# Mutations in a minibinder against a cupredoxin domain-containing protein

The target was a cupredoxin domain-containing protein from *Salsipaludibacter albus*.

Target sequence: MRSSTVQLITLATVVALVACGDASPGAASTPDATSATPVATADSPTSEAAAVAIEAKALEWHYTPDAWTVAAGEAFTLEFNNAGGVEHDWTALKLEEDIEKLAEFEESKVLLEVAEVPSHESRTETFTIEEPGTYQVICTVSGHFNTGMAGTLTVE

Starting binder: VSEEYQAYVAAIDGLFADELPGAKRYKPRFERFLERGGDEREAARIFRELVRRPRDRRRFLRRLRRLRRKYRGRPRARRVFLYLYREVAR

Predicted starting complex, target first:
């Protein structure tokens, strides 16, 4: 292994102190008191409408977890993290539209989706599903559903 | 993730997209191979077994050629596709 990344910090610029700066004429304000303190910002008061969050981590070739439960009629947020090396998606199908082979998939069967998520990217989406039931979730990337890359979203 | 990882995933995705009998049985071994960076000879043996019928083998070899063209500019991925082509064509 070559360590060609030896970084030479060029401190030639030693100019720790810009001595020519006593000419800060005119800039009468030396607001050096600009503290770099990041002001913990005014937190808005709690906004309690925060939706319930569920997570899905995709990796070749599964979701973790692969089962989720949310309440009918209440918003939920999906945090989808593609930790894999290739594209994945999270596609929930309409009730009674479960498929057994990807050839049965059609865009008209999609209820909700987080589509086309590249490797090592994440998406956050908020959804509400009114009808209780058990919804099939699949990855529509070629070959992935055939590996069993699927899960179950239970509403209520 | 490395170019080699992506190349192996693309080749394995092709086996599942072609619905080869028995490919699902090897899914856990492919997963372990990808996770640990396993023995490439073992991976090649699995590919040969899955495409032992001549029709399946010809189809897979054509896929490897397409993958090698798709990954122009990615020399490490292209080496994996060439390696798999040689091992499967034997």
């Amino acid at each position: 292994m070559r360590s060609s990344t030896v970084q030479l910090i060029t401190l030639a610029t030693v100019v720790a102190l810009v001595a020519c700066g006593d000419a800060s004429p005119g800039a009468a304000s030396t607001p050096d008191a600009t503290s770099a303190t990041p002001v913990a910002t005014a937190d808005s008061p709690t906004s309690e409408a925060a939706a319930v969050a569920i997570e899905a981590k995709a990796l070749e070739w599964h979701y973790t977890p692969d089962a989720w439960t949310v309440a009918a009629g209440e918003a939920f947020t999906l945090e989808f993290n593609n930790a894999g090396g290739v594209e994945h998606d999270w596609t929930a199908l309409k009730l009674e539209e479960d498929i057994e082979k990807l050839a049965e998939f059609e865009e008209s069967k999609v209820l909700l989706e987080v589509a086309e998520v590249p490797s090592h990217e994440s998406r956050t989406e908020t959804f509400t599903i009114e009808e209780p039931g058990t919804y099939q979730v699949i990855c529509t990337v070629s070959g992935h559903f055939n590996t069993g890359m699927a899960g179950t979203l239970t509403v209520e | 993730v490395s170019e080699e990882y992506q190349a192996y995933v693309a080749a394995i995705d092709g086996l599942f997209a072609d619905e080869l009998p028995g490919a699902k049985r090897y899914k856990p071994r492919f997963e372990r191979f990808l996770e640990r960076g396993g023995d490439e000879r073992e991976a090649a043996r699995i590919f040969r077994e899955l495409v032992r019928r001549p029709r399946d083998r010809r189809r897979f070899l054509r896929r490897l050629r397409r993958l090698r063209r798709k990954y122009r500019g990615r020399p490490r991925a292209r080496r994996v596709f060439l390696y798999l082509y040689r091992e499967v064509a034997r």

All structures and changes in binding were computed predictions, unconfirmed by measurement.

## F to N at position 16

In the first helix of the starting design, the initial incumbent, F16 lay against target G143, N146 and T147, its backbone hydrogen-bonded to N146. In simulations, the asparagine candidate bound far less favorably. It had no reliable pose, suggesting that a small amide could not replace the ring's broad surface.

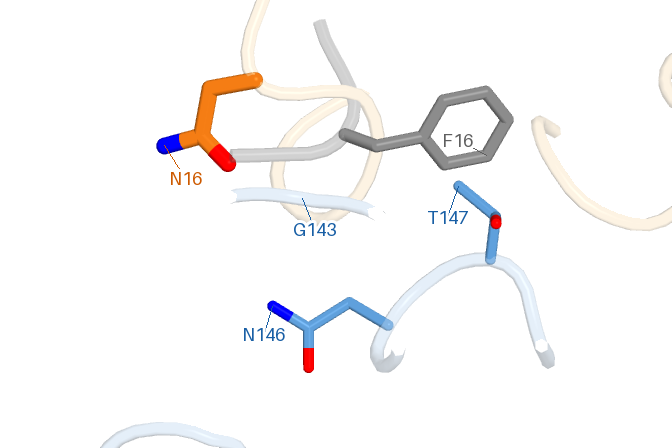
F (gray) to N (orange) at position 16, with target G143, N146 and T147 in blue. Each close-up shows one of several predicted models, with close polar atoms joined by dashes; only those that persist from model to model count as bonds in the text.

## L to E at position 34

L34, in the binder's second helix, rested against target W61. The predicted reading on glutamate was a large loss in affinity. The complex could not be modelled confidently, perhaps because a charge suited the indole's nonpolar surface poorly.

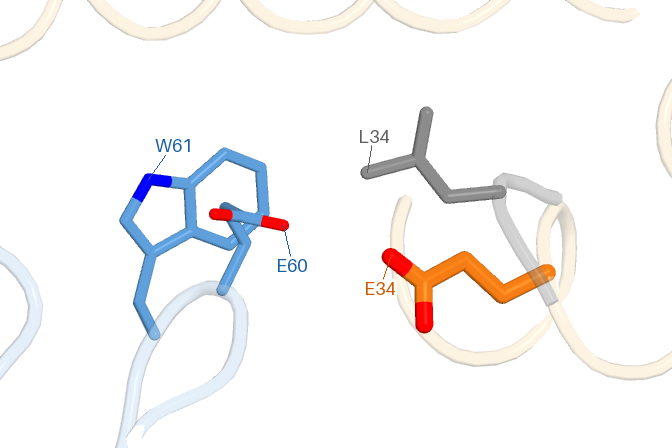
L to E at position 34, overlaid on the incumbent's pose, with target E60 and W61.

## Q to E at position 6, L to F at position 34

Binder Q6, in the first helix, hydrogen-bonded to target G85's backbone, while L34 met target W61. These mutations rendered the modelled binder far less sticky.

E6 only grazed target G85 and S119, and F34 scarcely reached W61. Binder F30 and E31 lost W61, while F16 gained it, and binder K24 replaced F16 in hydrogen-bonding to target N146. Either glutamate's lack of a donor or phenylalanine's bulk may have unsettled the interface.

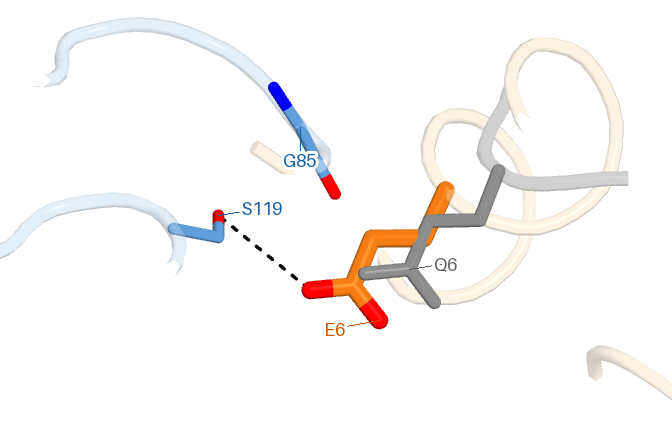
Q to E at position 6, with target G85 and S119.

## L to Y at position 34

Tyrosine replaced the binder leucine beside target W61. The simulated candidate bound far less favorably than the incumbent. No dependable pose emerged, and the replacements at this position together suggested a preference for a compact, nonpolar side chain.

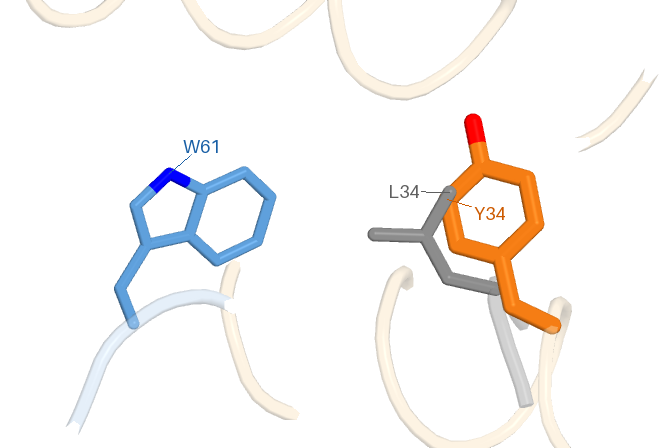
L to Y at position 34, with target W61.

## A to V at position 11, L to P at position 20

Neither binder A11, in the first helix, nor L20, in the following loop, steadily touched the target. The prediction was a loss in affinity. The new residues also made no lasting contact, so the interface offered no explanation, although proline may have distorted the loop.

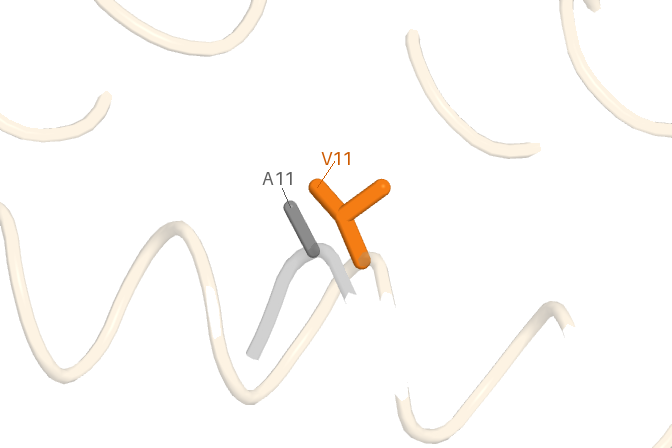
A to V at position 11, with no target residue near enough to draw.

## A to V at position 11, K to R at position 24

Binder A11 lacked a steady partner, while K24, in the second helix, brushed target N146 and T147. The pair made the modelled binder stickier, and this candidate became the incumbent.

V11 stayed off the interface, and R24 lightly touched target N146, T147 and G148. Arginine's broad, hydrogen-donating tip may have suited that surface, but neither mutation was tested alone.

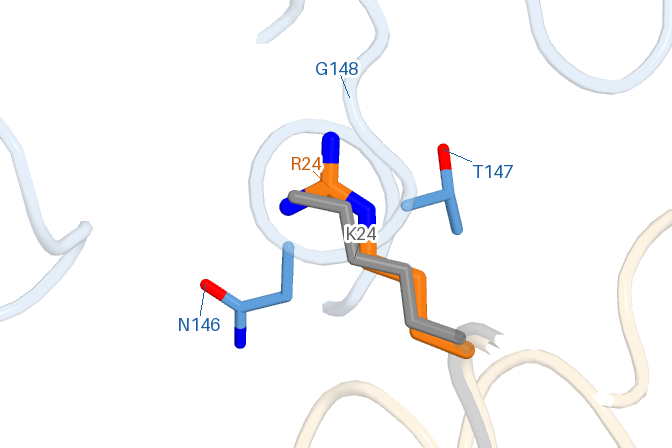
K to R at position 24, with target N146, T147 and G148.

## V to L at position 1, E to L at position 19

The binder's terminal V1 lay against target G85, and its loop residue E19 grazed target N146. In simulations, the double-leucine candidate bound far less favorably.

L1 spread across target G84, G85 and H120, L19 had no steady partner, and binder R24 settled against target T147. The added contacts did not explain the result; an exposed leucine in the loop may have been costly.

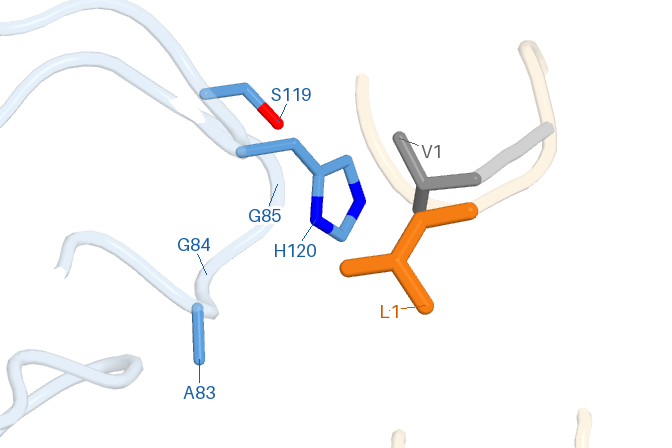
V to L at position 1, with target G84, G85 and H120.

## A to M at position 17, R to E at position 24

Binder A17, in the first helix, skimmed target S142, G143 and N146, while R24 skimmed N146, T147 and G148. The computed verdict was a large drop in affinity.

M17 pressed against target S142 and G143, but E24 kept only a faint touch on N146. The reversed charge may have been unwelcome near backbone carbonyls, though methionine could also have contributed.

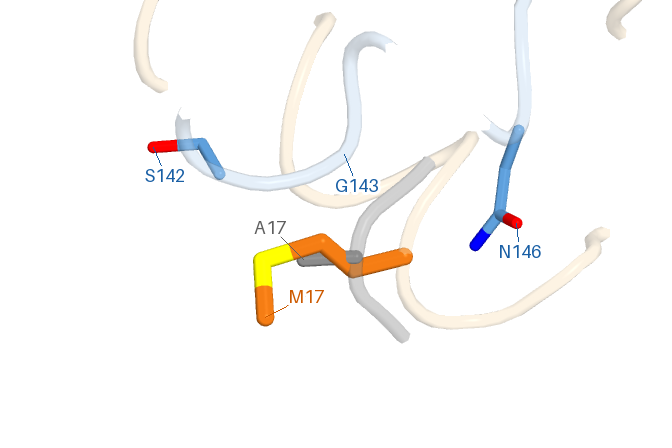
A to M at position 17, with target S142, G143 and N146.

## F to H at position 16, A to Q at position 17

Binder F16 covered target G143, N146 and T147, with A17 lightly touching S142, G143 and N146. The mutations left the modelled binder much less sticky.

H16 kept the same neighbors but lost the backbone hydrogen bond to target N146. Q17 hydrogen-bonded to target S142's backbone and side chain. Those bonds possibly failed to offset a smaller, more polar ring.

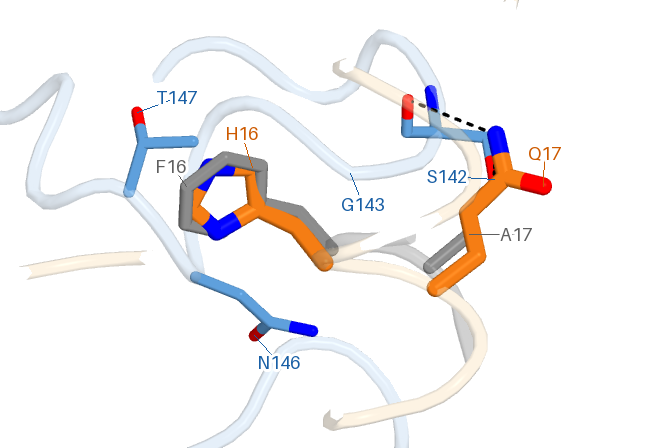
F to H at position 16 and A to Q at position 17, with target S142, G143, N146 and T147.

## F to T at position 16, R to S at position 24

Binder F16 and, more lightly, R24 both touched the target around N146 and T147. The simulated candidate bound far less favorably than the incumbent. It could not be placed confidently, plausibly because both new side chains were too short to cover this patch.

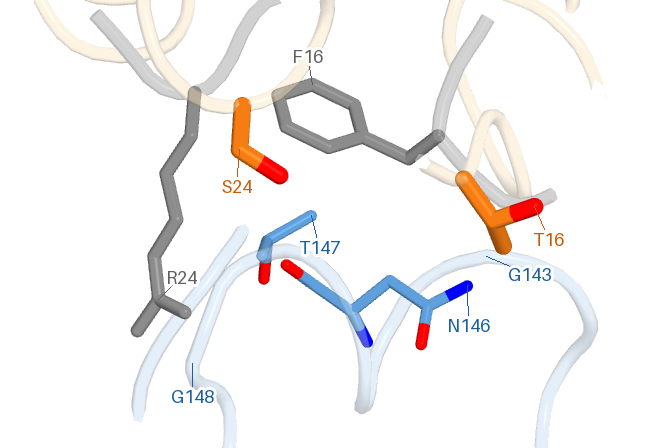
F to T at position 16 and R to S at position 24, overlaid on the incumbent's pose, with target G143, N146, T147 and G148.

## E to P at position 40

E40, in the binder's third helix, had no steady target contact. The predicted reading on proline was a gain in affinity, and the mutation was carried forward.

P40 likewise stayed off the interface, leaving the gain unexplained by contacts. Proline restricts the backbone and may have steadied the local fold.

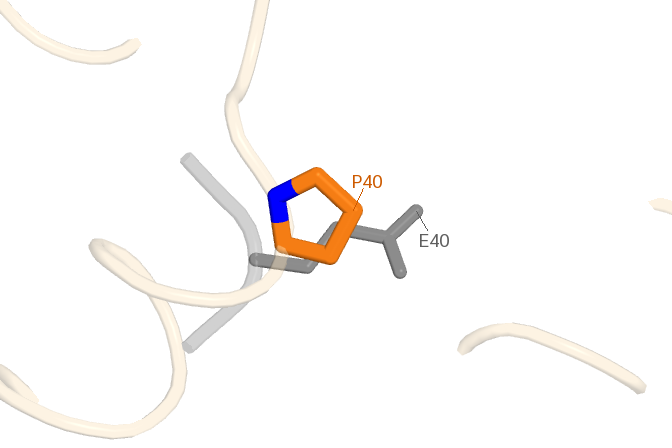
E to P at position 40, with no target residue near enough to draw.

## L to I at position 15, R to I at position 63

Binder L15 and R63, in the first and fourth helices, made no lasting target contact. The two isoleucines rendered the modelled binder stickier, and both joined the incumbent.

Neither engaged the target, and a hydrogen bond that binder R24 had by then formed with target N146's backbone disappeared. The benefit was presumably indirect, perhaps through helix packing, and could not be assigned to either mutation.

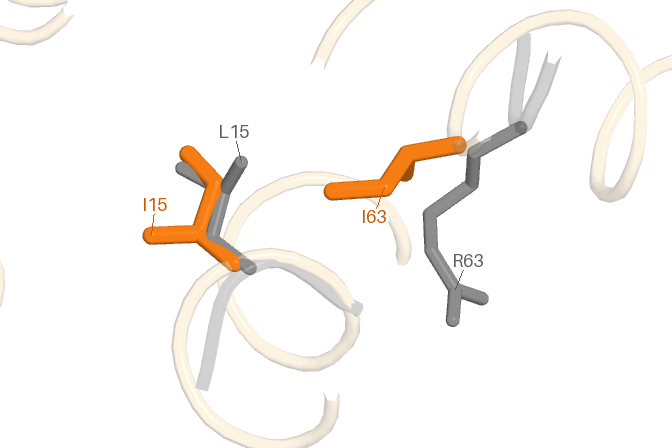
L to I at position 15 and R to I at position 63, with no target residue in range.

## Y to R at position 5, Q to H at position 6

Binder Y5, in the first helix, hydrogen-bonded to target E60 and lay against E60 and G85, while Q6 bonded to G85's backbone. In simulations, this candidate bound far less favorably.

R5 formed a salt bridge with target E60, and H6 kept the backbone bond while meeting target V86. The charge pair may have been a poor exchange for tyrosine's close fit.

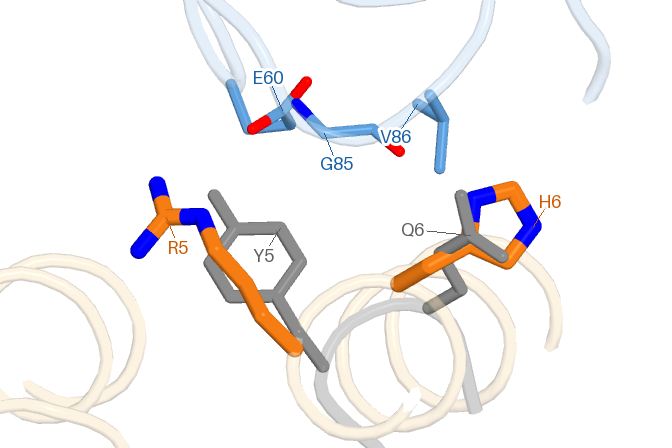
Y to R at position 5 and Q to H at position 6, with target E60, G85 and V86.

## Y to H at position 5, F to I at position 16

Binder Y5 engaged target E60 and G85, and F16 covered target G143, N146 and T147. The prediction was a steep loss in affinity.

H5 had no steady partner, while I16 met target W61, G143, H144 and T147 but not N146. Binder Q6, D13 and A17 gained contacts as V1, V9 and R24 lost some, suggesting that the binder had shifted on the target.

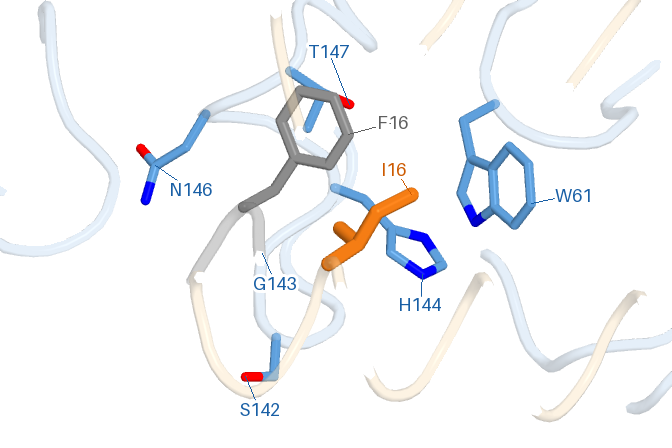
F to I at position 16, with target W61, G143, H144, N146 and T147.

## R to F at position 24, K to R at position 27

In the incumbent, R24 now lay against target T147 and hydrogen-bonded to its backbone. K27, also in the second helix, did likewise with target W61 and T147. The mutations made the modelled binder far less sticky.

F24 still met T147 but could not donate a hydrogen bond. R27 kept both backbone bonds yet no longer rested against W61. Either loss could have mattered.

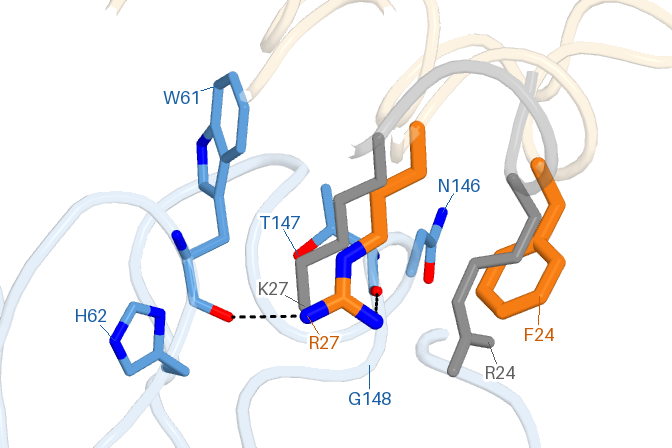
R to F at position 24 and K to R at position 27, with target W61, N146 and T147.

## E to M at position 31

E31, in the binder's second helix, leaned on target W61. In simulations, the methionine candidate bound about as favorably as the incumbent, which was retained. M31 kept W61 and also reached target H62, suggesting that the side chain's carbon stem mattered more than its charge.

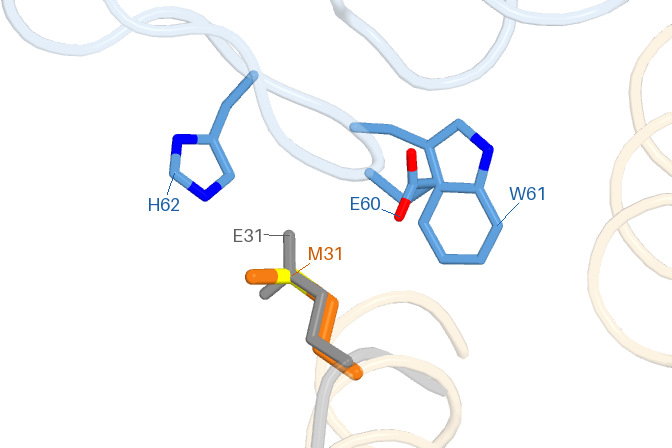
E to M at position 31, with target E60, W61 and H62.

## The resulting design

The best design carried A to V at position 11, L to I at position 15, K to R at position 24, E to P at position 40 and R to I at position 63. It was predicted to bind far better than the start, with a confidently modelled interface.

Final binder: VSEEYQAYVAVIDGIFADELPGARRYKPRFERFLERGGDPREAARIFRELVRRPRDRRRFLRILRRLRRKYRGRPRARRVFLYLYREVAR

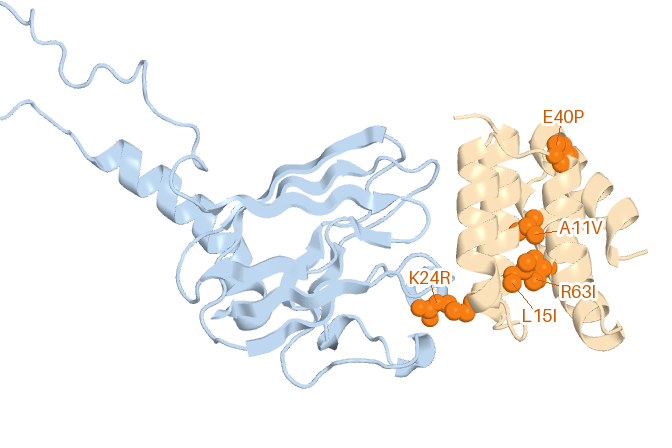
The final complex, with the target pale blue, the binder pale orange and the mutated side chains as orange spheres.

## What the predictions favored

The favored binder surrounded target W61 with nonpolar surface from I12, F30, L34 and the stems of K27 and E31, while its D13 hydrogen-bonded to target W61 and H144. Position 31 tolerated methionine, but position 34 favored leucine over charged or aromatic replacements.

Two binder aromatics complemented this cluster: Y5 at target E60 and G85, supported by binder V1, Q6 and V9, and F16 across target G143, N146 and T147. Long, positively charged donors, R24 and K27, reached the target's backbone. Positions 9, 12, 13 and 30 were never varied, and positions 1, 5, 6, 24 and 27 changed only alongside other mutations, so their preferences were less certain.

Overall, the predictions favored preserving these contacts and seeking gains at the rim or away from the interface. They disfavored candidates that shrank F16, replaced Y5 or L34, or removed the donor at position 24, even when new contacts appeared in exchange.